How can a small helical protein cover a patch of aromatic and aliphatic side chains while accommodating the amides and charges around it? This is the problem posed by a largely helical site on the DUF4376 domain-containing protein from Acinetobacter, here paired with a 94-residue minibinder.

Target sequence: MLIKIEQPPKAEFSQVWCDYKDGVRLLIASSNKPSFNRALELNNMQAEQELQGAKAITDDTAEGSKLAFNRAISHLLLGWTGIDAEPNKPFEYSAKNAEILCTQTQESLEIATFVINKAFELEKDRTTKLAEEVGKSSDSTSNESTE

Starting binder: SEEEREELAEQLRELIENLKDLIQEYAERKLGIDVDFDFDDDDDDDDDEDERKLRKILRKFRRLQRLAKDDDVDPDVIWAMFFQVVFRFQRLER

Predicted starting complex, target first:
């Protein structure tokens, strides 16, 4: 019995520097990043929201769900430049500070929205490239067999 | 402010469109189906498990689209619904 073991390139996720605003740049990962998926699961169950069409319930469930989602989104934020905690004092990157940016500032919803939007764009790019690679391999030819 | 609300609504609309594209690509590539996001189809009697899960996600996504067009809906509610759709889609994709 002959087997062939093939290890495809490990592109676990892609990442790119994005221009946000006001000279700020953000390093953002594609949405397939495993820690983002785990954070979604841990912040779980539609965040206790049970929204069975009841959008008129304005605040408590929606706010908790927003925080849970933005906390998960912070896993896609891998770095930044141009953000200061105080004049001429850079806000240093850390996972905790990424969570603060996505959940605890007046800019947090806009930052989180930008991050997830770019992460989805990167994921579309990543999956498109994977589909092209597979198609090319399948389109090779015909009567070649593995050795 | 009203300007801030309008800007957020536009960002949410773009975000919802990007999620739509991801769902469409997954459906076409992995399941071989062409998704109609504008049509509410309740017939899932003979679908396999993955197609049935996708239909449930699509029903939530269409609800999200309707909420996002309603200027009276709090953006936080739209964001919470968006989270639901993303969570379920990412589980399906795995």
């Amino acid at each position: 019995m002959l087997i062939k073991i093939e290890q495809p390139p490990k592109a676990e996720f892609s990442q790119v520097w994005c221009d946000y605003k006001d000279g700020v740049r953000l390093l953002i990962a594609s949405s397939n990043k495993p820690s983002f998926n785990r954070a979604l699961e841990l912040n779980n169950m539609q965040a206790e929201q049970e929204l069975q069409g009841a959008k008129a319930i304005t605040d408590d469930t929606a706010e908790g769900s927003k925080l849970a989602f933005n906390r998960a989104i912070s896993h896609l934020l891998l770095g930044w430049t141009g953000i200061d905690a105080e004049p001429n004092k850079p806000f240093e990157y850390s996972a905790k500070n990424a969570e603060i940016l996505c959940t605890q500032t007046q800019e947090s919803l806009e930052i989180a929205t930008f991050v997830i939007n770019k992460a989805f764009e990167l994921e579309k790019d990543r999956t498109t490239k994977l589909a092209e690679e597979v198609g090319k391999s399948s389109d090779s030819t015909s009567n070649e067999s593995t050795e | 402010s009203e300007e801030e609300r309008e800007e957020l609504a536009e960002q949410l609309r773009e975000l919802i469109e990007n999620l739509k594209d991801l769902i469409q690509e997954y459906a076409e590539r992995k399941l071989g189906i062409d998704v109609d996001f504008d049509f509410d189809d309740d017939d899932d009697d003979d679908d396999d498990e993955d197609e049935r899960k996708l239909r449930k996600i699509l029903r939530k996504f269409r609800r999200l689209q309707r909420l996002a067009k309603d200027d009276d809906v709090d953006p936080d509610v739209i964001w919470a619904m968006f989270f639901q759709v993303v969570f379920r889609f990412q589980r399906l994709e795995r």

All structures and effects on binding are computed predictions, not laboratory measurements. Each candidate makes substitutions in the baseline, the best binder so far, and is compared with it.

Problem: What does L19T, in helix 1, do to the strength of the complex?

Solution: It is predicted to weaken it. Both leucine and threonine touch the target's Phe120, but the shorter, more polar threonine probably covers the ring less well. The binder's Asn18 also loses contact with that ring. Leu19 stays.

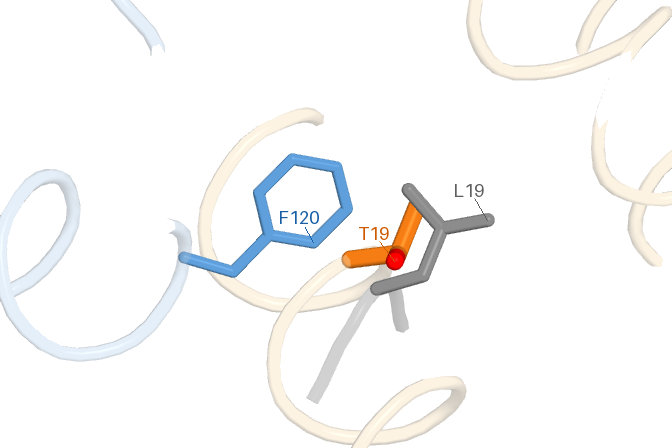
L19T beside target Phe120, with the old side chain gray, the new one orange and the target's residues blue. In every panel, a dashed line is a polar contact in that particular model; a bond that most other predictions lack is treated as absent in the text.

Problem: Does Q11R, in helix 1, improve binding, or is it a liability?

Solution: Neither; the prediction is neutral. Arginine keeps glutamine's contact with target Thr113 and adds a salt bridge to target Glu110. Pairing these charges may only repay the cost of taking them from water. Gln11 is retained.

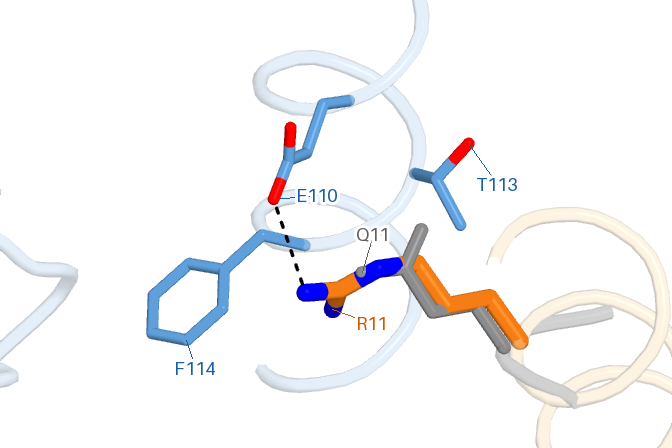
Q11R with target Glu110, Thr113 and Phe114.

Problem: True or false: the L15F, R88S candidate binds less tightly than the baseline.

Solution: True, and by a wide predicted margin. In the baseline, Leu15 of helix 1 rests against target Ile116 and Asn117, while Arg88 of helix 3 has no lasting partner. The candidate cannot be placed reliably on the target. Crowding by phenylalanine is plausible, but neither substitution is tested alone. Both are dropped.

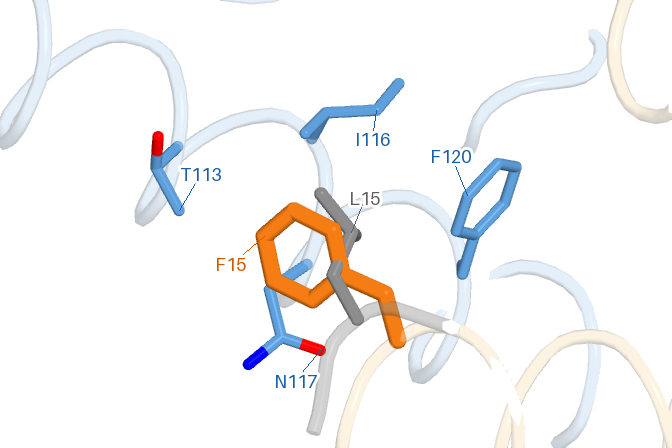
L15F with target Thr113, Ile116, Asn117 and Phe120.

Problem: Does Q84S, in helix 3, do anything to binding at all?

Solution: Yes, it weakens modelled binding. Glutamine reaches the target's Leu51, whereas serine seems too short to hold any partner. The binder's Gln90 also loses its hydrogen bond to the backbone of target Ser31. Gln84 stays.

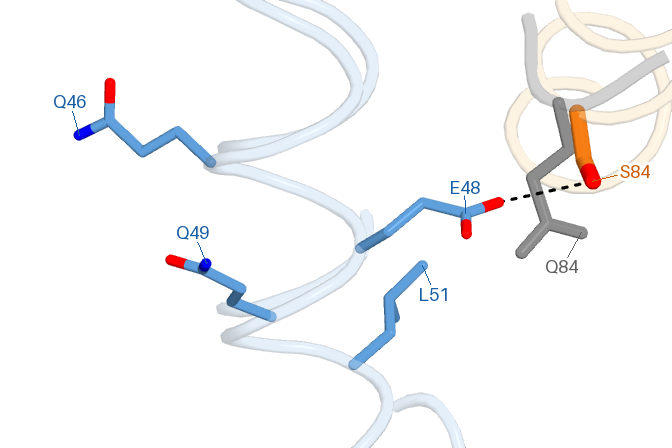
Q84S near target Gln46, Glu48, Gln49 and Leu51.

Problem: What does L67E, in helix 2, do to the strength of the complex?

Solution: Nothing notable is predicted. Neither leucine nor glutamate steadily engages the target, which probably explains why the new charge is tolerated. The baseline stands.

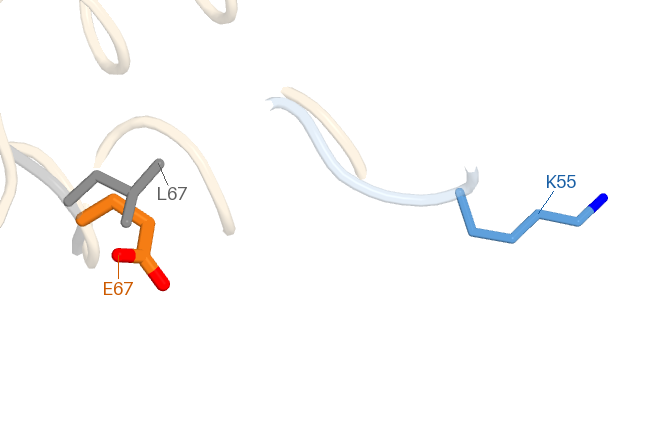
L67E with target Lys55.

Problem: Do D74E, in a loop, and D76W, in helix 3, together improve binding, or are they a liability?

Solution: They are a predicted liability. They relieve the aspartates' like-charge encounters with target Asp59 and Glu63, and tryptophan lies against target Ala62 and Lys66. However, the new glutamate finds no partner, and binder Asp76's salt bridge to Lys66 is gone, a loss that may outweigh the relief. Both aspartates remain.

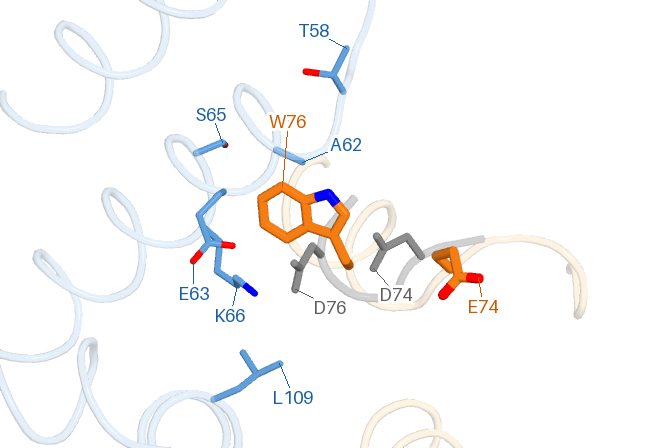
D74E and D76W with target Thr58, Ala62, Glu63 and Lys66.

Problem: True or false: with L12Q and E14Q in helix 1, the candidate binds less tightly than the baseline.

Solution: False; it is predicted to bind more tightly. Binder Glu14 hydrogen-bonds to target Asn117 but sits near the negative Glu121. Neutral glutamine still touches Asn117 and hydrogen-bonds to Glu121 instead. Binder Gln12 just grazes target Thr113, where leucine has no steady contact. Reduced repulsion may help, though the credit belongs to the pair. Both enter the baseline.

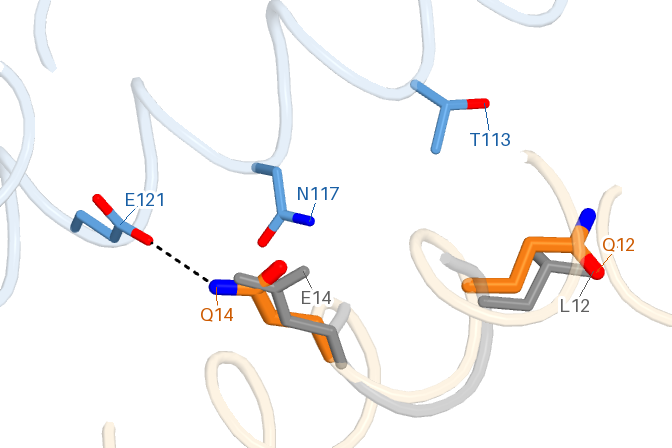
L12Q and E14Q with target Thr113, Asn117 and Glu121.

Problem: Do W79H and V86T, in helix 3, do anything to binding at all?

Solution: Yes, they strengthen computed binding. Histidine keeps tryptophan's hydrogen bond to target Asn70 and its packing against Lys66, Phe69 and Leu109, but gives up Ile73 and Thr113. Threonine, similar in shape to valine, still meets target Phe69 and Phe120. A smaller ring may settle more easily, but the contacts do not explain the gain. Both substitutions carry forward.

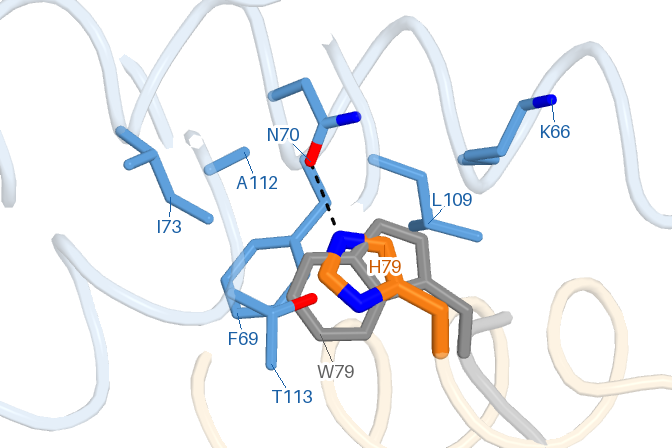
W79H with target Lys66, Phe69, Asn70, Ile73 and Leu109.

Problem: What do L8G and L22S, in helix 1, do to the strength of the complex?

Solution: They weaken it greatly in the prediction, leaving no trustworthy bound arrangement. In the baseline, Leu8 covers target Leu109 and Thr113, and Leu22 lies against target Phe120, Glu123 and Lys124. Both substitutions remove nonpolar surface, and glycine also tends to loosen helices, so either could be responsible. The leucines stay.

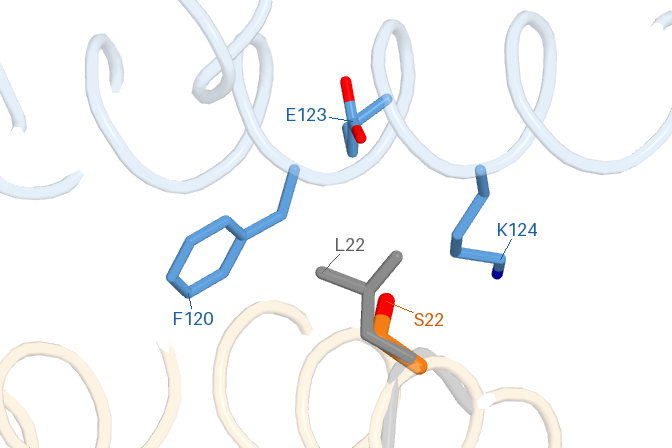
L22S laid onto the earlier design's pose, with target Phe120, Glu123 and Lys124.

Problem: Does combining Q11H with R88N improve binding, or is it a liability?

Solution: It is expected to be a liability. Histidine preserves glutamine's backbone hydrogen bond to target Asn117 and adds a hydrogen bond to Glu110. In this baseline, however, binder Arg88 forms a salt bridge with target Glu48, which short, neutral asparagine cannot replace. That loss is a possible cause, though not an isolated one. Neither substitution is kept.

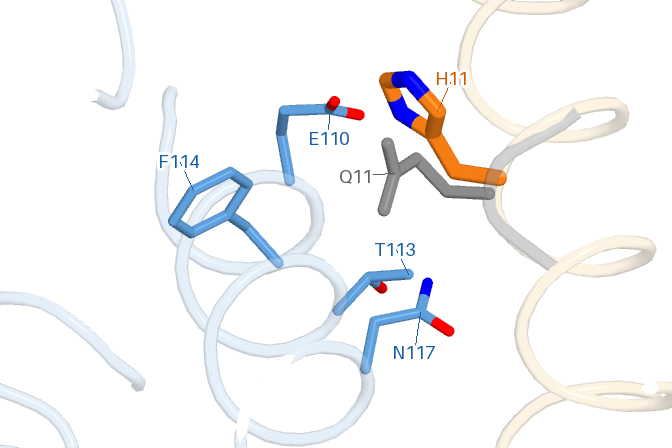
Q11H with target Glu110, Thr113, Phe114 and Asn117.

Problem: True or false: the L15A candidate binds less tightly than the baseline.

Solution: False; its modelled binding is tighter. Alanine gives up leucine's contacts with target Ile116 and Phe120, but still touches Asn117 and gains a backbone hydrogen bond to it. Binder Gln14 and Asn18 also gain hydrogen bonds to Asn117, although Gln11 loses its backbone bond. The small side chain may let helix 1 sit closer. Ala15 joins the baseline.

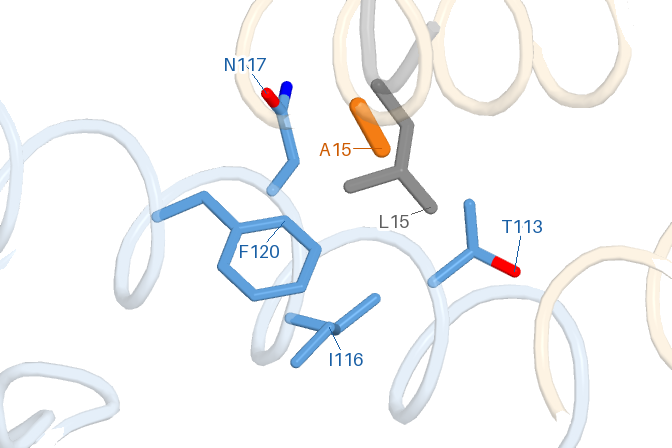
L15A with target Thr113, Ile116, Asn117 and Phe120.

Problem: Do Q14E and H79M together change binding at all?

Solution: Not really, according to the prediction. Glutamate touches target Asn117 without glutamine's hydrogen bond. Methionine keeps histidine's packing against target Lys66, Phe69 and Leu109 but loses the bond to Asn70. New contacts from binder Ala80 and Phe83 to target Ser65 and Asn43, respectively, may compensate. The baseline is unchanged.

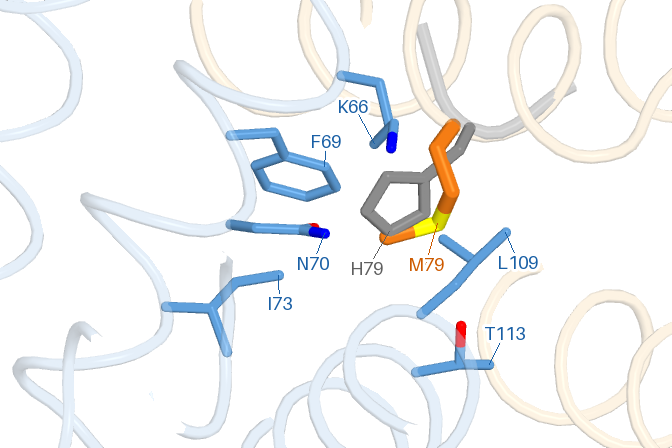
H79M with target Lys66, Phe69, Asn70 and Leu109.

Problem: What does A15Q do to the strength of the complex?

Solution: It is predicted to weaken it sharply. Glutamine still touches target Asn117, but alanine's backbone hydrogen bond disappears, as does binder Gln14's bond to the same residue. Binder Gln12 and Asn18 lose contact with target Thr113 and Glu121, respectively. Since leucine also trails alanine, space here appears limited. Ala15 stays.

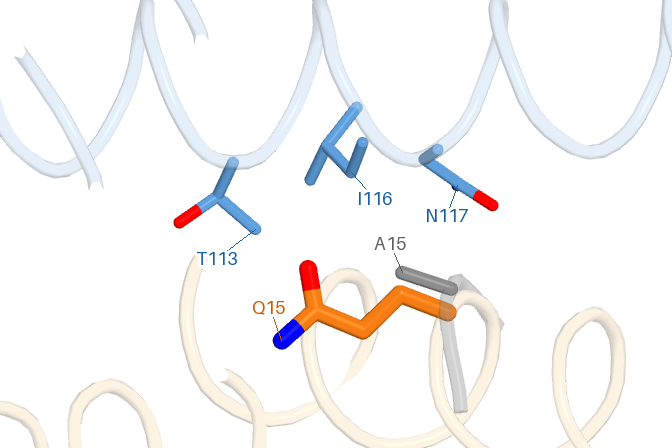
A15Q with target Thr113, Ile116 and Asn117.

Problem: Does E25Q, in helix 1, improve binding, or is it a liability?

Solution: Neither; computed binding is about the same. Glutamate has no steady partner in this baseline, while glutamine hydrogen-bonds to target Thr127 and Thr128. At the edge of the site, water probably offers equally good bonds. Glu25 remains.

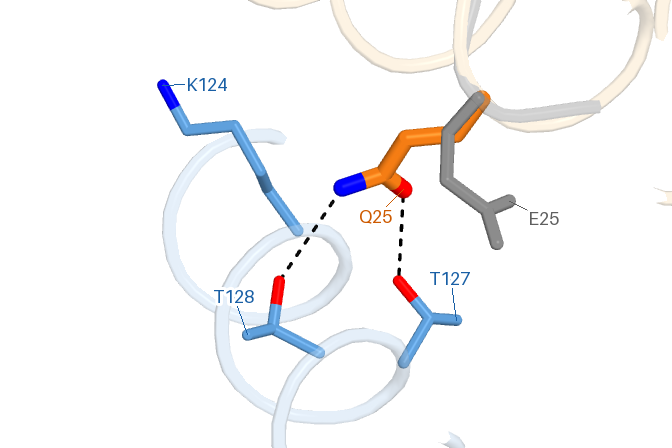
E25Q with target Lys124, Thr127 and Thr128.

Problem: True or false: with F82E in helix 3, the candidate binds less tightly than the baseline.

Solution: False; predicted binding is roughly equal. Phenylalanine meets target Phe69, Ile116 and Phe120, while glutamate keeps only Phe69. Binder Thr86 gains contact with target Phe36, but the contacts hardly explain why a charge is tolerated in such nonpolar surroundings. Phe82 is retained.

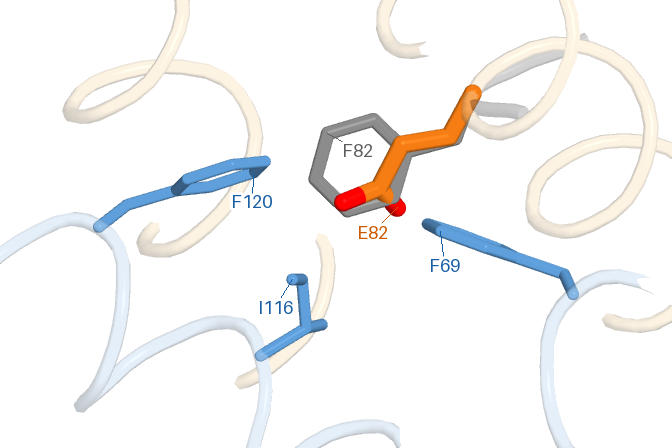
F82E with target Phe69, Ile116 and Phe120.

The best design overall carries L12Q, E14Q, L15A, W79H and V86T. It is predicted to bind far better than the start, with a confidently modelled interface.

Final binder: SEEEREELAEQQRQAIENLKDLIQEYAERKLGIDVDFDFDDDDDDDDDEDERKLRKILRKFRRLQRLAKDDDVDPDVIHAMFFQVTFRFQRLER

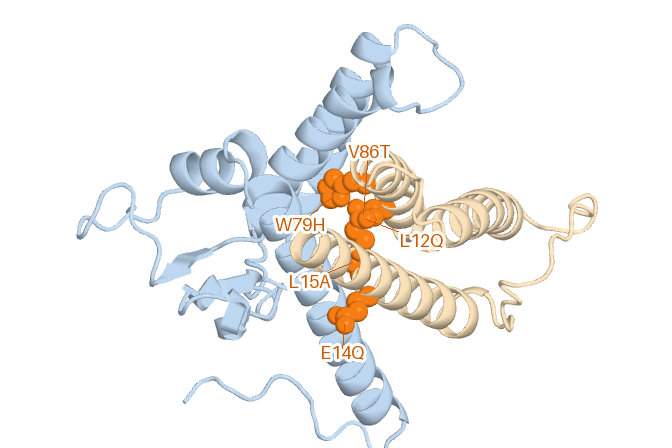
The final complex, with the target pale blue, the binder pale orange and side chains that differ from the start as orange spheres.

The predictions favor a binder that grips this target with helices 1 and 3. On helix 1, the clearest preference is for a small residue at position 15, flanked by the amides Gln11, Gln14 and Asn18, which hydrogen-bond to target Asn117. Leucines at binder positions 8, 19 and 22 supply nonpolar cover for target Leu109 and Phe120.

On helix 3, the favored design pairs His79 with Thr86 against target Phe69, keeps an acid at position 76 for target Lys66, and retains glutamine's reach at position 84. Binder Phe83 and Phe87 cover target Leu40, though neither is varied here.

The predictions argue against bulk at binder position 15, short polar residues at 19 or 84, and removing Leu8 and Leu22 together. More tentatively, they discourage giving up the salt bridges of binder Asp76 and Arg88. Extra polar contacts at the rim, from positions 11 or 25, bring no expected gain by themselves.